Sequence changes in a minibinder against bifunctional autolysin

The target is bifunctional autolysin from Eggerthellaceae, possibly a single domain of it: MRDRSQRLHWIETLIGKDRQEARRNNALVIPTDDGDMAIAFSSIVEVVAASRVQPLALLPEQFCGVLFRGNELAPIVDTRAPDTGPGHVVLVEGEGCLLGLQFYGTPYVVDLDETEHALLAIERRPSFPSGTLPLLDIDAVAKALLALD

The starting minibinder is: MSKKIQEKVVEKFKKELGLSEEDAKNLLKIMEALLKAEKSNDPKGVMKFFRLMRKFVENAKEKKGLSDGEVSQLVFKIFAIFAKAVEEEEAN

Folding the sequences together gives this model.
Amino acid sequence: MRDRSQRLHWIETLIGKDRQEARRNNALVIPTDDGDMAIAFSSIVEVVAASRVQPLALLPEQFCGVLFRGNELAPIVDTRAPDTGPGHVVLVEGEGCLLGLQFYGTPYVVDLDETEHALLAIERRPSFPSGTLPLLDIDAVAKALLALD
Amino acid sequence: MSKKIQEKVVEKFKKELGLSEEDAKNLLKIMEALLKAEKSNDPKGVMKFFRLMRKFVENAKEKKGLSDGEVSQLVFKIFAIFAKAVEEEEAN
């Protein structure tokens, strides 16, 4: 028996341990409306409860709110329609851009060296071969935003 | 946004947030960028806004010696002031 809080604490511990060892190539897999999506541990800042997300006026529809982290203000994108159960946010960072992905359901951890995967930019959703795990490329998304400036 | 309303917002930013004229005008430009991104449904513009706002807030926190709680209050006040100005503009 494990509740969601204990599982998330274990995942956060693994993220810290992975950064120490430097040899592991782990990713957090979150469920989304478009299927499971992997996020490399190196891009993850924190996983928090969706209850910390605050609605904010003037945001476009795809953003469900914001989250404060110290002096940082992160926009939050919901990866599926809201569910009646508790949600979580994985905060990611690349190229000075902080972004939260709100998800519902149970995440898990994979070793990317042992898992068939393909990179996915957040604004593109190409079809992948069956059994291939999409890996969100946070650095590519951030670089694209900077280049379009 | 009309020049009259823009001037009201700058004065409220100065008075209610303790900002210099320069910082208040810069903040207004940042907030107008969010409004433009929202009206055009432009998620890249929203991400640019958050990057600019982060830099603004970091500078303000350093200048004023703000705690994390005071930073979140500052941001909510910024949005409250600007959202009211947007409502005033739309009522005209």

All structures and effects described here are computed predictions, plausible but not confirmed by measurement.

1. What does E38A do to the starting design, our first baseline, where the binder's E38 in helix 2 rests against target L58 and P60? It brings a large predicted gain and becomes the baseline. A38 keeps only the P60 contact. Both target residues are nonpolar, so the benefit probably comes from removing a charged group from a spot where little can replace its surrounding water.

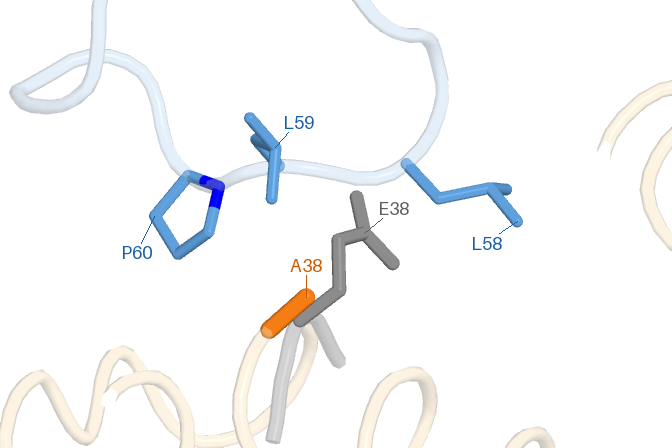
E38A beside target L58, L59 and P60, with the old side chain gray, the new one orange and the target's residues blue. Only one of the repeated predictions is pictured each time, with dashes for its possible hydrogen bonds; the text goes by what most predictions agree on, which may be fewer bonds.

2. The binder's M53, in helix 3, only grazes target L73, so how does M53T fare? Predicted affinity falls sharply, and the baseline stands. T53 also just brushes L73, while binder R54 gains a salt bridge to target E93. These contacts do not explain the loss; methionine may be supporting the binder's own fold.

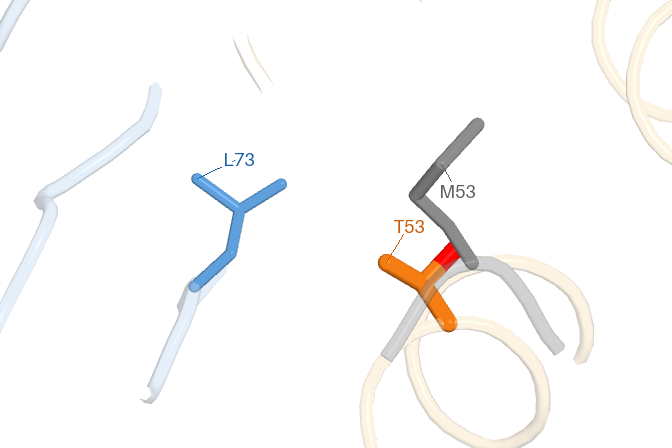
M53T shown with target L73.

3. What follows from F50L, where the binder's helix 3 sets an aromatic ring among target L59, V66, L73 and P75? Computed binding goes far down, so F50 stays. The mutant cannot be placed reliably, leaving its contacts unknown. Leucine may be too small to span this broad nonpolar patch.

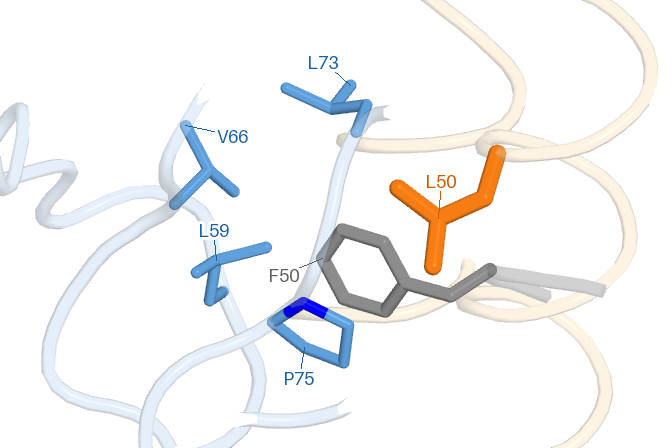
F50L among target L59, V66, L73 and P75.

4. In helix 4, binder F76 lies against target Q54, L56 and F68; what happens with F76P? The mutant is inferior by the score and is set aside. P76 keeps Q54 and F68 but misses L56, and binder M47 loses target L99. Proline lacks a backbone hydrogen bond donor and probably disturbs the helix.

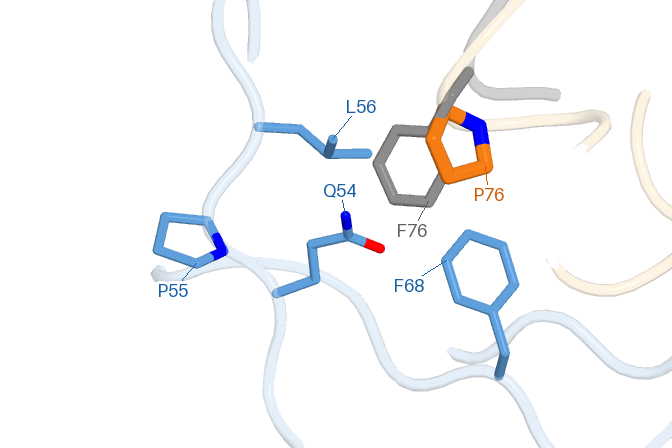
F76P near target Q54, L56 and F68.

5. And F76H, which offers the same three target residues a smaller, more polar ring? Predicted affinity holds about level, and the baseline is unchanged. H76 hydrogen bonds to Q54 and still leans on F68, while binder K44 picks up target A144. The polar bond may roughly pay for the cost of shielding histidine from water.

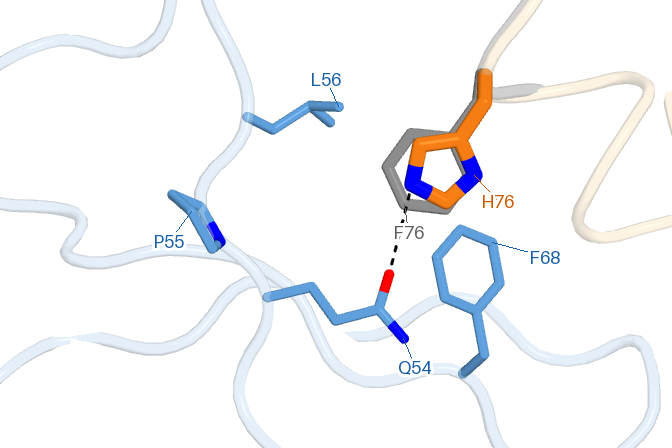
F76H alongside target Q54, L56 and F68.

6. How does A38I play out, enlarging the binder alanine that touches target P60? The result is a large predicted loss, and A38 remains. The modelled arrangement is too uncertain to read contacts from, so crowding by the branched side chain is only a possible cause.

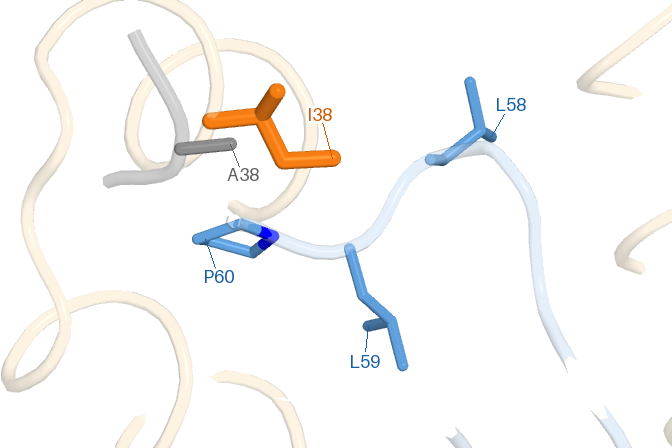
A38I next to target L58, L59 and P60.

7. What comes of F76L, putting an aliphatic side chain where the binder's ring meets target Q54, L56 and F68? Predicted affinity rises, making E38A/F76L the baseline. L76 retains Q54 and F68 without L56, and neighboring binder V75 now reaches target L73. Leucine is nonpolar and suits a helix, and its smaller size may let helix 4 settle more comfortably.

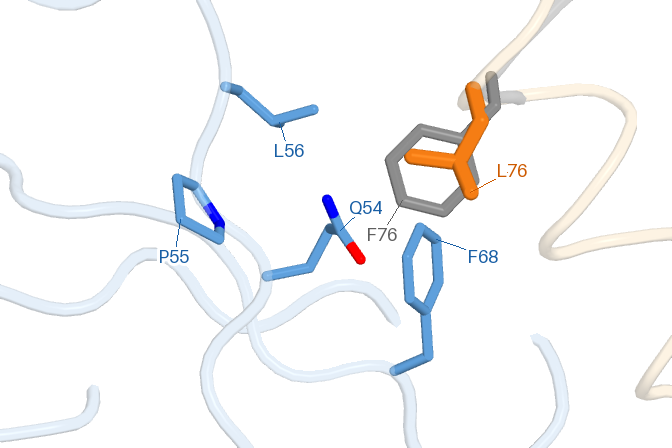
F76L with target Q54, L56 and F68.

8. Binder V57, in helix 3, is at the edge of contact with target N71; what is the effect of V57T? Computed binding is essentially unchanged, and the change is not kept. T57 finds no lasting partner on the target, and binder V75 loses target L73. Threonine's resemblance to valine in shape may explain the tolerance.

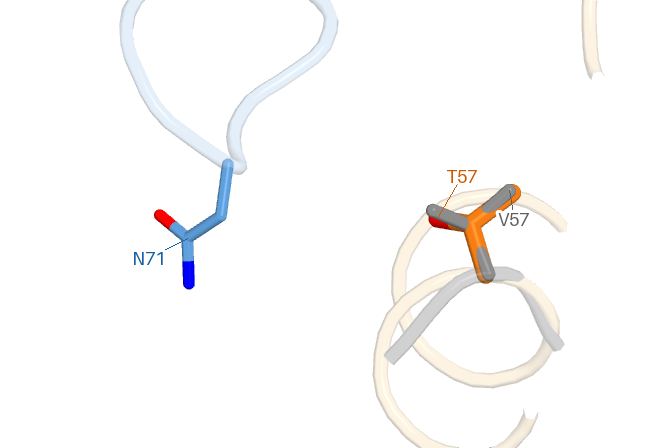
V57T near target N71.

9. With L76 now in the binder, what does A38I do at the alanine facing target P60? It gives a predicted loss, so the baseline keeps alanine. Here I38 touches both L58 and P60 of the target, but binder L34 loses target L59. The extra bulk seems to win one contact at a neighbor's expense.

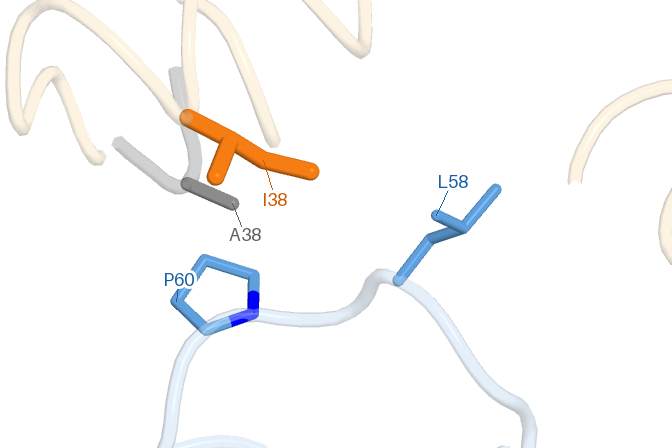
A38I beside target L58 and P60.

10. What about M53Q, a polar side chain of similar length in place of the binder methionine that skims target L73? This mutant is far inferior by the score and is dropped. Q53 settles against L73, and binder R54 pairs with target E93, yet binder L34, V75 and L76 lose target L59, L73 and Q54 respectively. Together with M53T, this suggests that a nonpolar residue here helps hold the binder's helices in position.

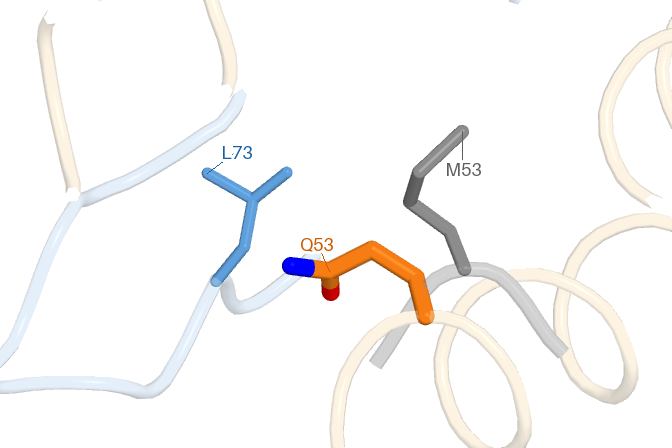
M53Q alongside target L73.

11. Binder L76 sits against target Q54 and F68; where does L76Q lead? Computed binding goes down, and leucine stays. Q76 hydrogen bonds to Q54 but leaves F68, and binder A83 loses target L58. The new bond apparently does not repay the nonpolar packing given up.

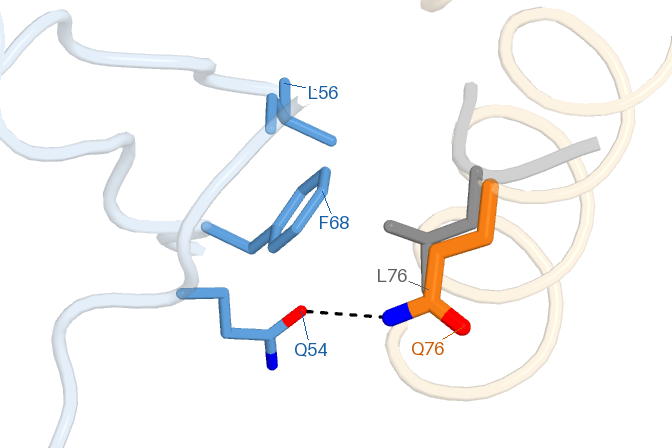
L76Q near target Q54, L56 and F68.

12. How does the design respond to K61W, at a helix 3 lysine that makes only glancing contact with target N71? Predicted affinity falls, leaving the baseline as it is. W61 makes no consistent contact with the target, and binder V75 loses target L73. A large ring probably offers little without a surface to lie on.

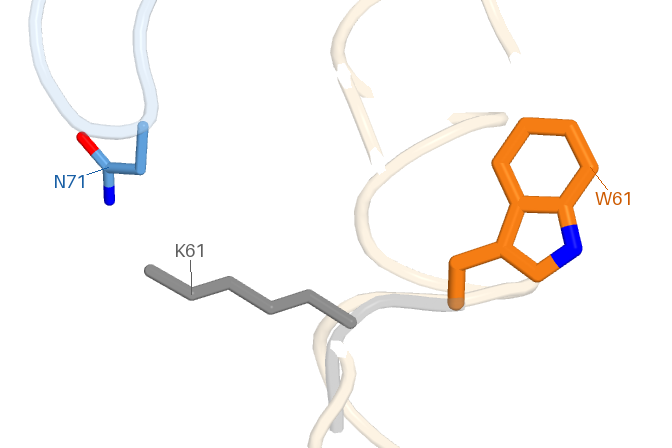
K61W shown with target N71.

13. Near the start of helix 3, binder K44 touches target L148; what does K44M bring? The mutant is superior by the score, and E38A/K44M/F76L becomes the baseline. M44 nestles against V141, A144 and L145 on a target helix. Binder P43, K48 and F50 gain target F63, L148 and L56 respectively, although binder M47 loses F63. A flexible, uncharged chain likely matches this greasy helix face better than lysine does.

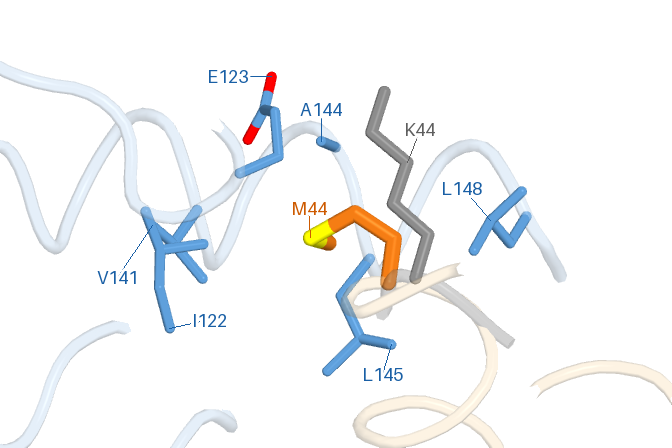
K44M with target V141, A144, L145 and L148.

14. What happens with F79L, where the binder's helix 4 presses a ring against target L56? There is a predicted loss, and F79 is retained. L79 still meets L56, but binder F50 loses that residue, binder M53 loses target L73, and binder L34 shifts from target L59 to L58. The larger ring may brace the packing around it.

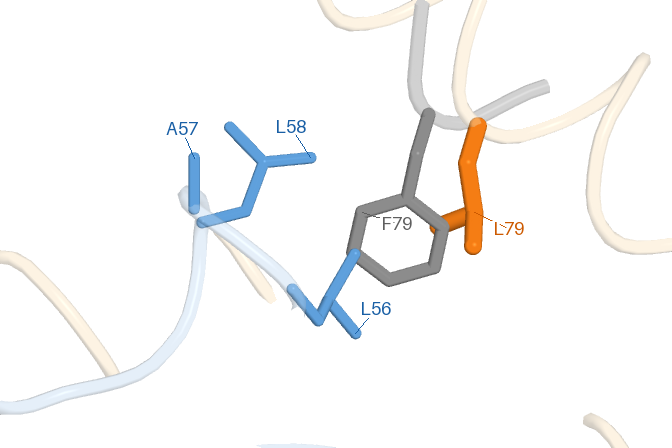
F79L beside target L56, A57 and L58.

15. Binder P43, in helix 3, rests on target F63; how does P43K compare? The two are about even by the score, and the baseline keeps proline. K43 holds on to F63 and adds target Q62. Lysine's hydrocarbon stem may stand in for the proline ring, and the added contact brings no evident benefit.

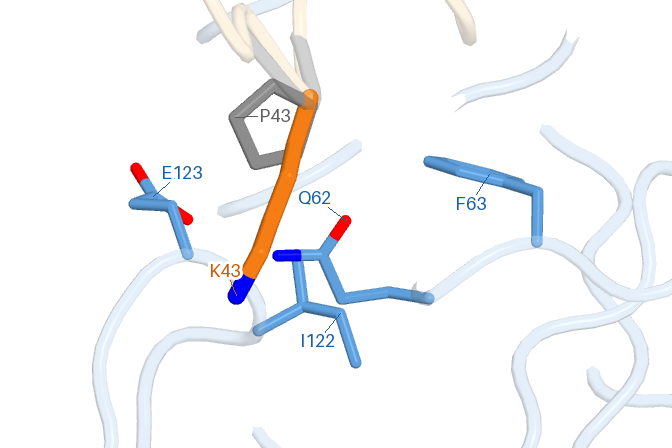
P43K near target Q62 and F63.

16. In the current baseline, binder L76 contacts just Q54 on the target; what results from L76T? Computed binding goes down, so the change is discarded. T76 hydrogen bonds to Q54, while binder F50 loses target L56. As with glutamine, a polar bond seems a poor trade for leucine, and threonine is also less at home in a helix.

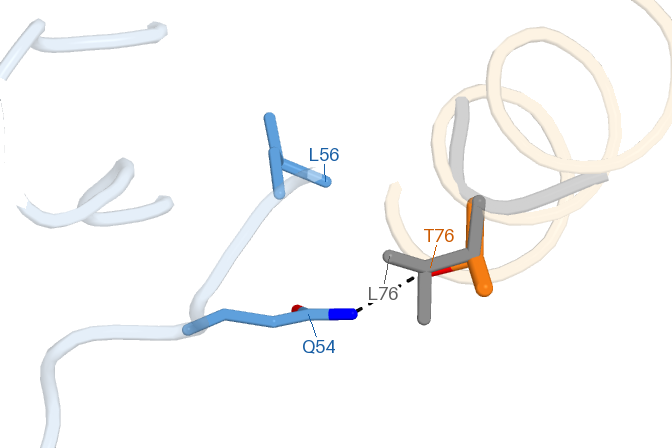
L76T with target Q54 and L56.

17. What does F79Y do, adding a hydroxyl to the binder ring that lies on target L56? Predicted affinity stays about the same, and the baseline keeps F79. Y79 touches target L56 and A57, while binder L34 and A83 lose target L59 and L58 respectively. The preserved ring probably does the same job, with the other shifts roughly cancelling.

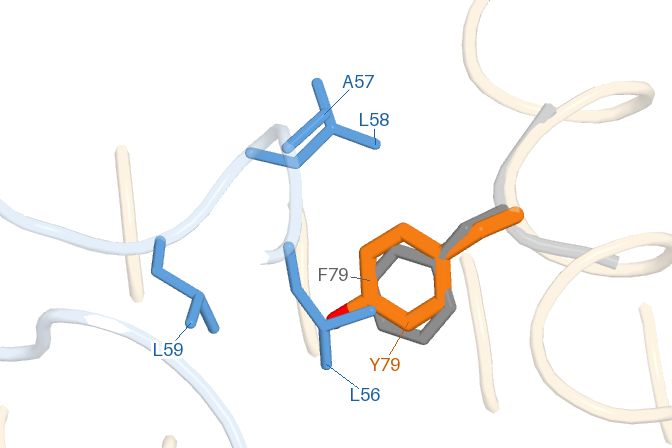
F79Y alongside target L56, A57, L58 and L59.

The best design overall is E38A/K44M/F76L, a large predicted gain over the start, with a confidently modelled interface: MSKKIQEKVVEKFKKELGLSEEDAKNLLKIMEALLKAAKSNDPMGVMKFFRLMRKFVENAKEKKGLSDGEVSQLVLKIFAIFAKAVEEEEAN

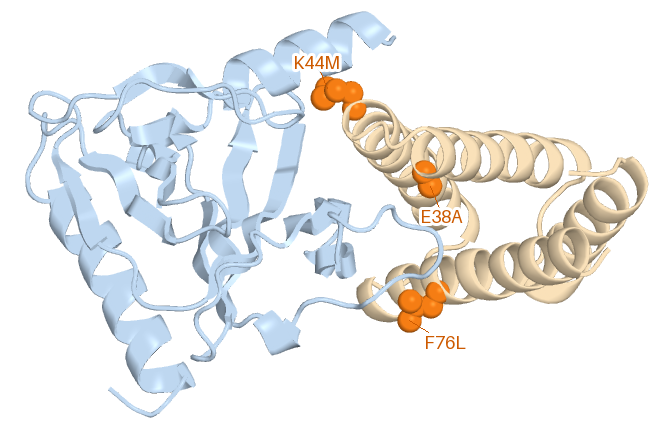
The whole final complex, with the target pale blue, the binder pale orange and the side chains changed by E38A/K44M/F76L as orange spheres.

What, then, does this target want from a binder? The predictions favor a largely nonpolar face built on helices 3 and 4. Binder F50 spans target L56, L59, V66 and P75, while binder M44 and M47 cover the area around target L145, and binder V46 meets target P60 and F63. On helix 4, V75 lies on target F68 and L73, F79 on target L56, and F82, A83 and V86 on target L58. Salt bridges from binder R51 and R54 to target D149 and E72 complete the picture, though no mutant tests them directly.

Within the binder, the predictions favor small alanine at 38, methionine at 44 and 53, aromatic rings at 50 and 79, and leucine at 76. Lysine at 43 and threonine at 57 appear tolerated. The predictions disfavor glutamate or isoleucine at 38, polar residues at 53, leucine in place of either ring, tryptophan at 61, and proline, glutamine or threonine at 76. An added contact or hydrogen bond does not by itself raise predicted affinity, especially when packing elsewhere is lost.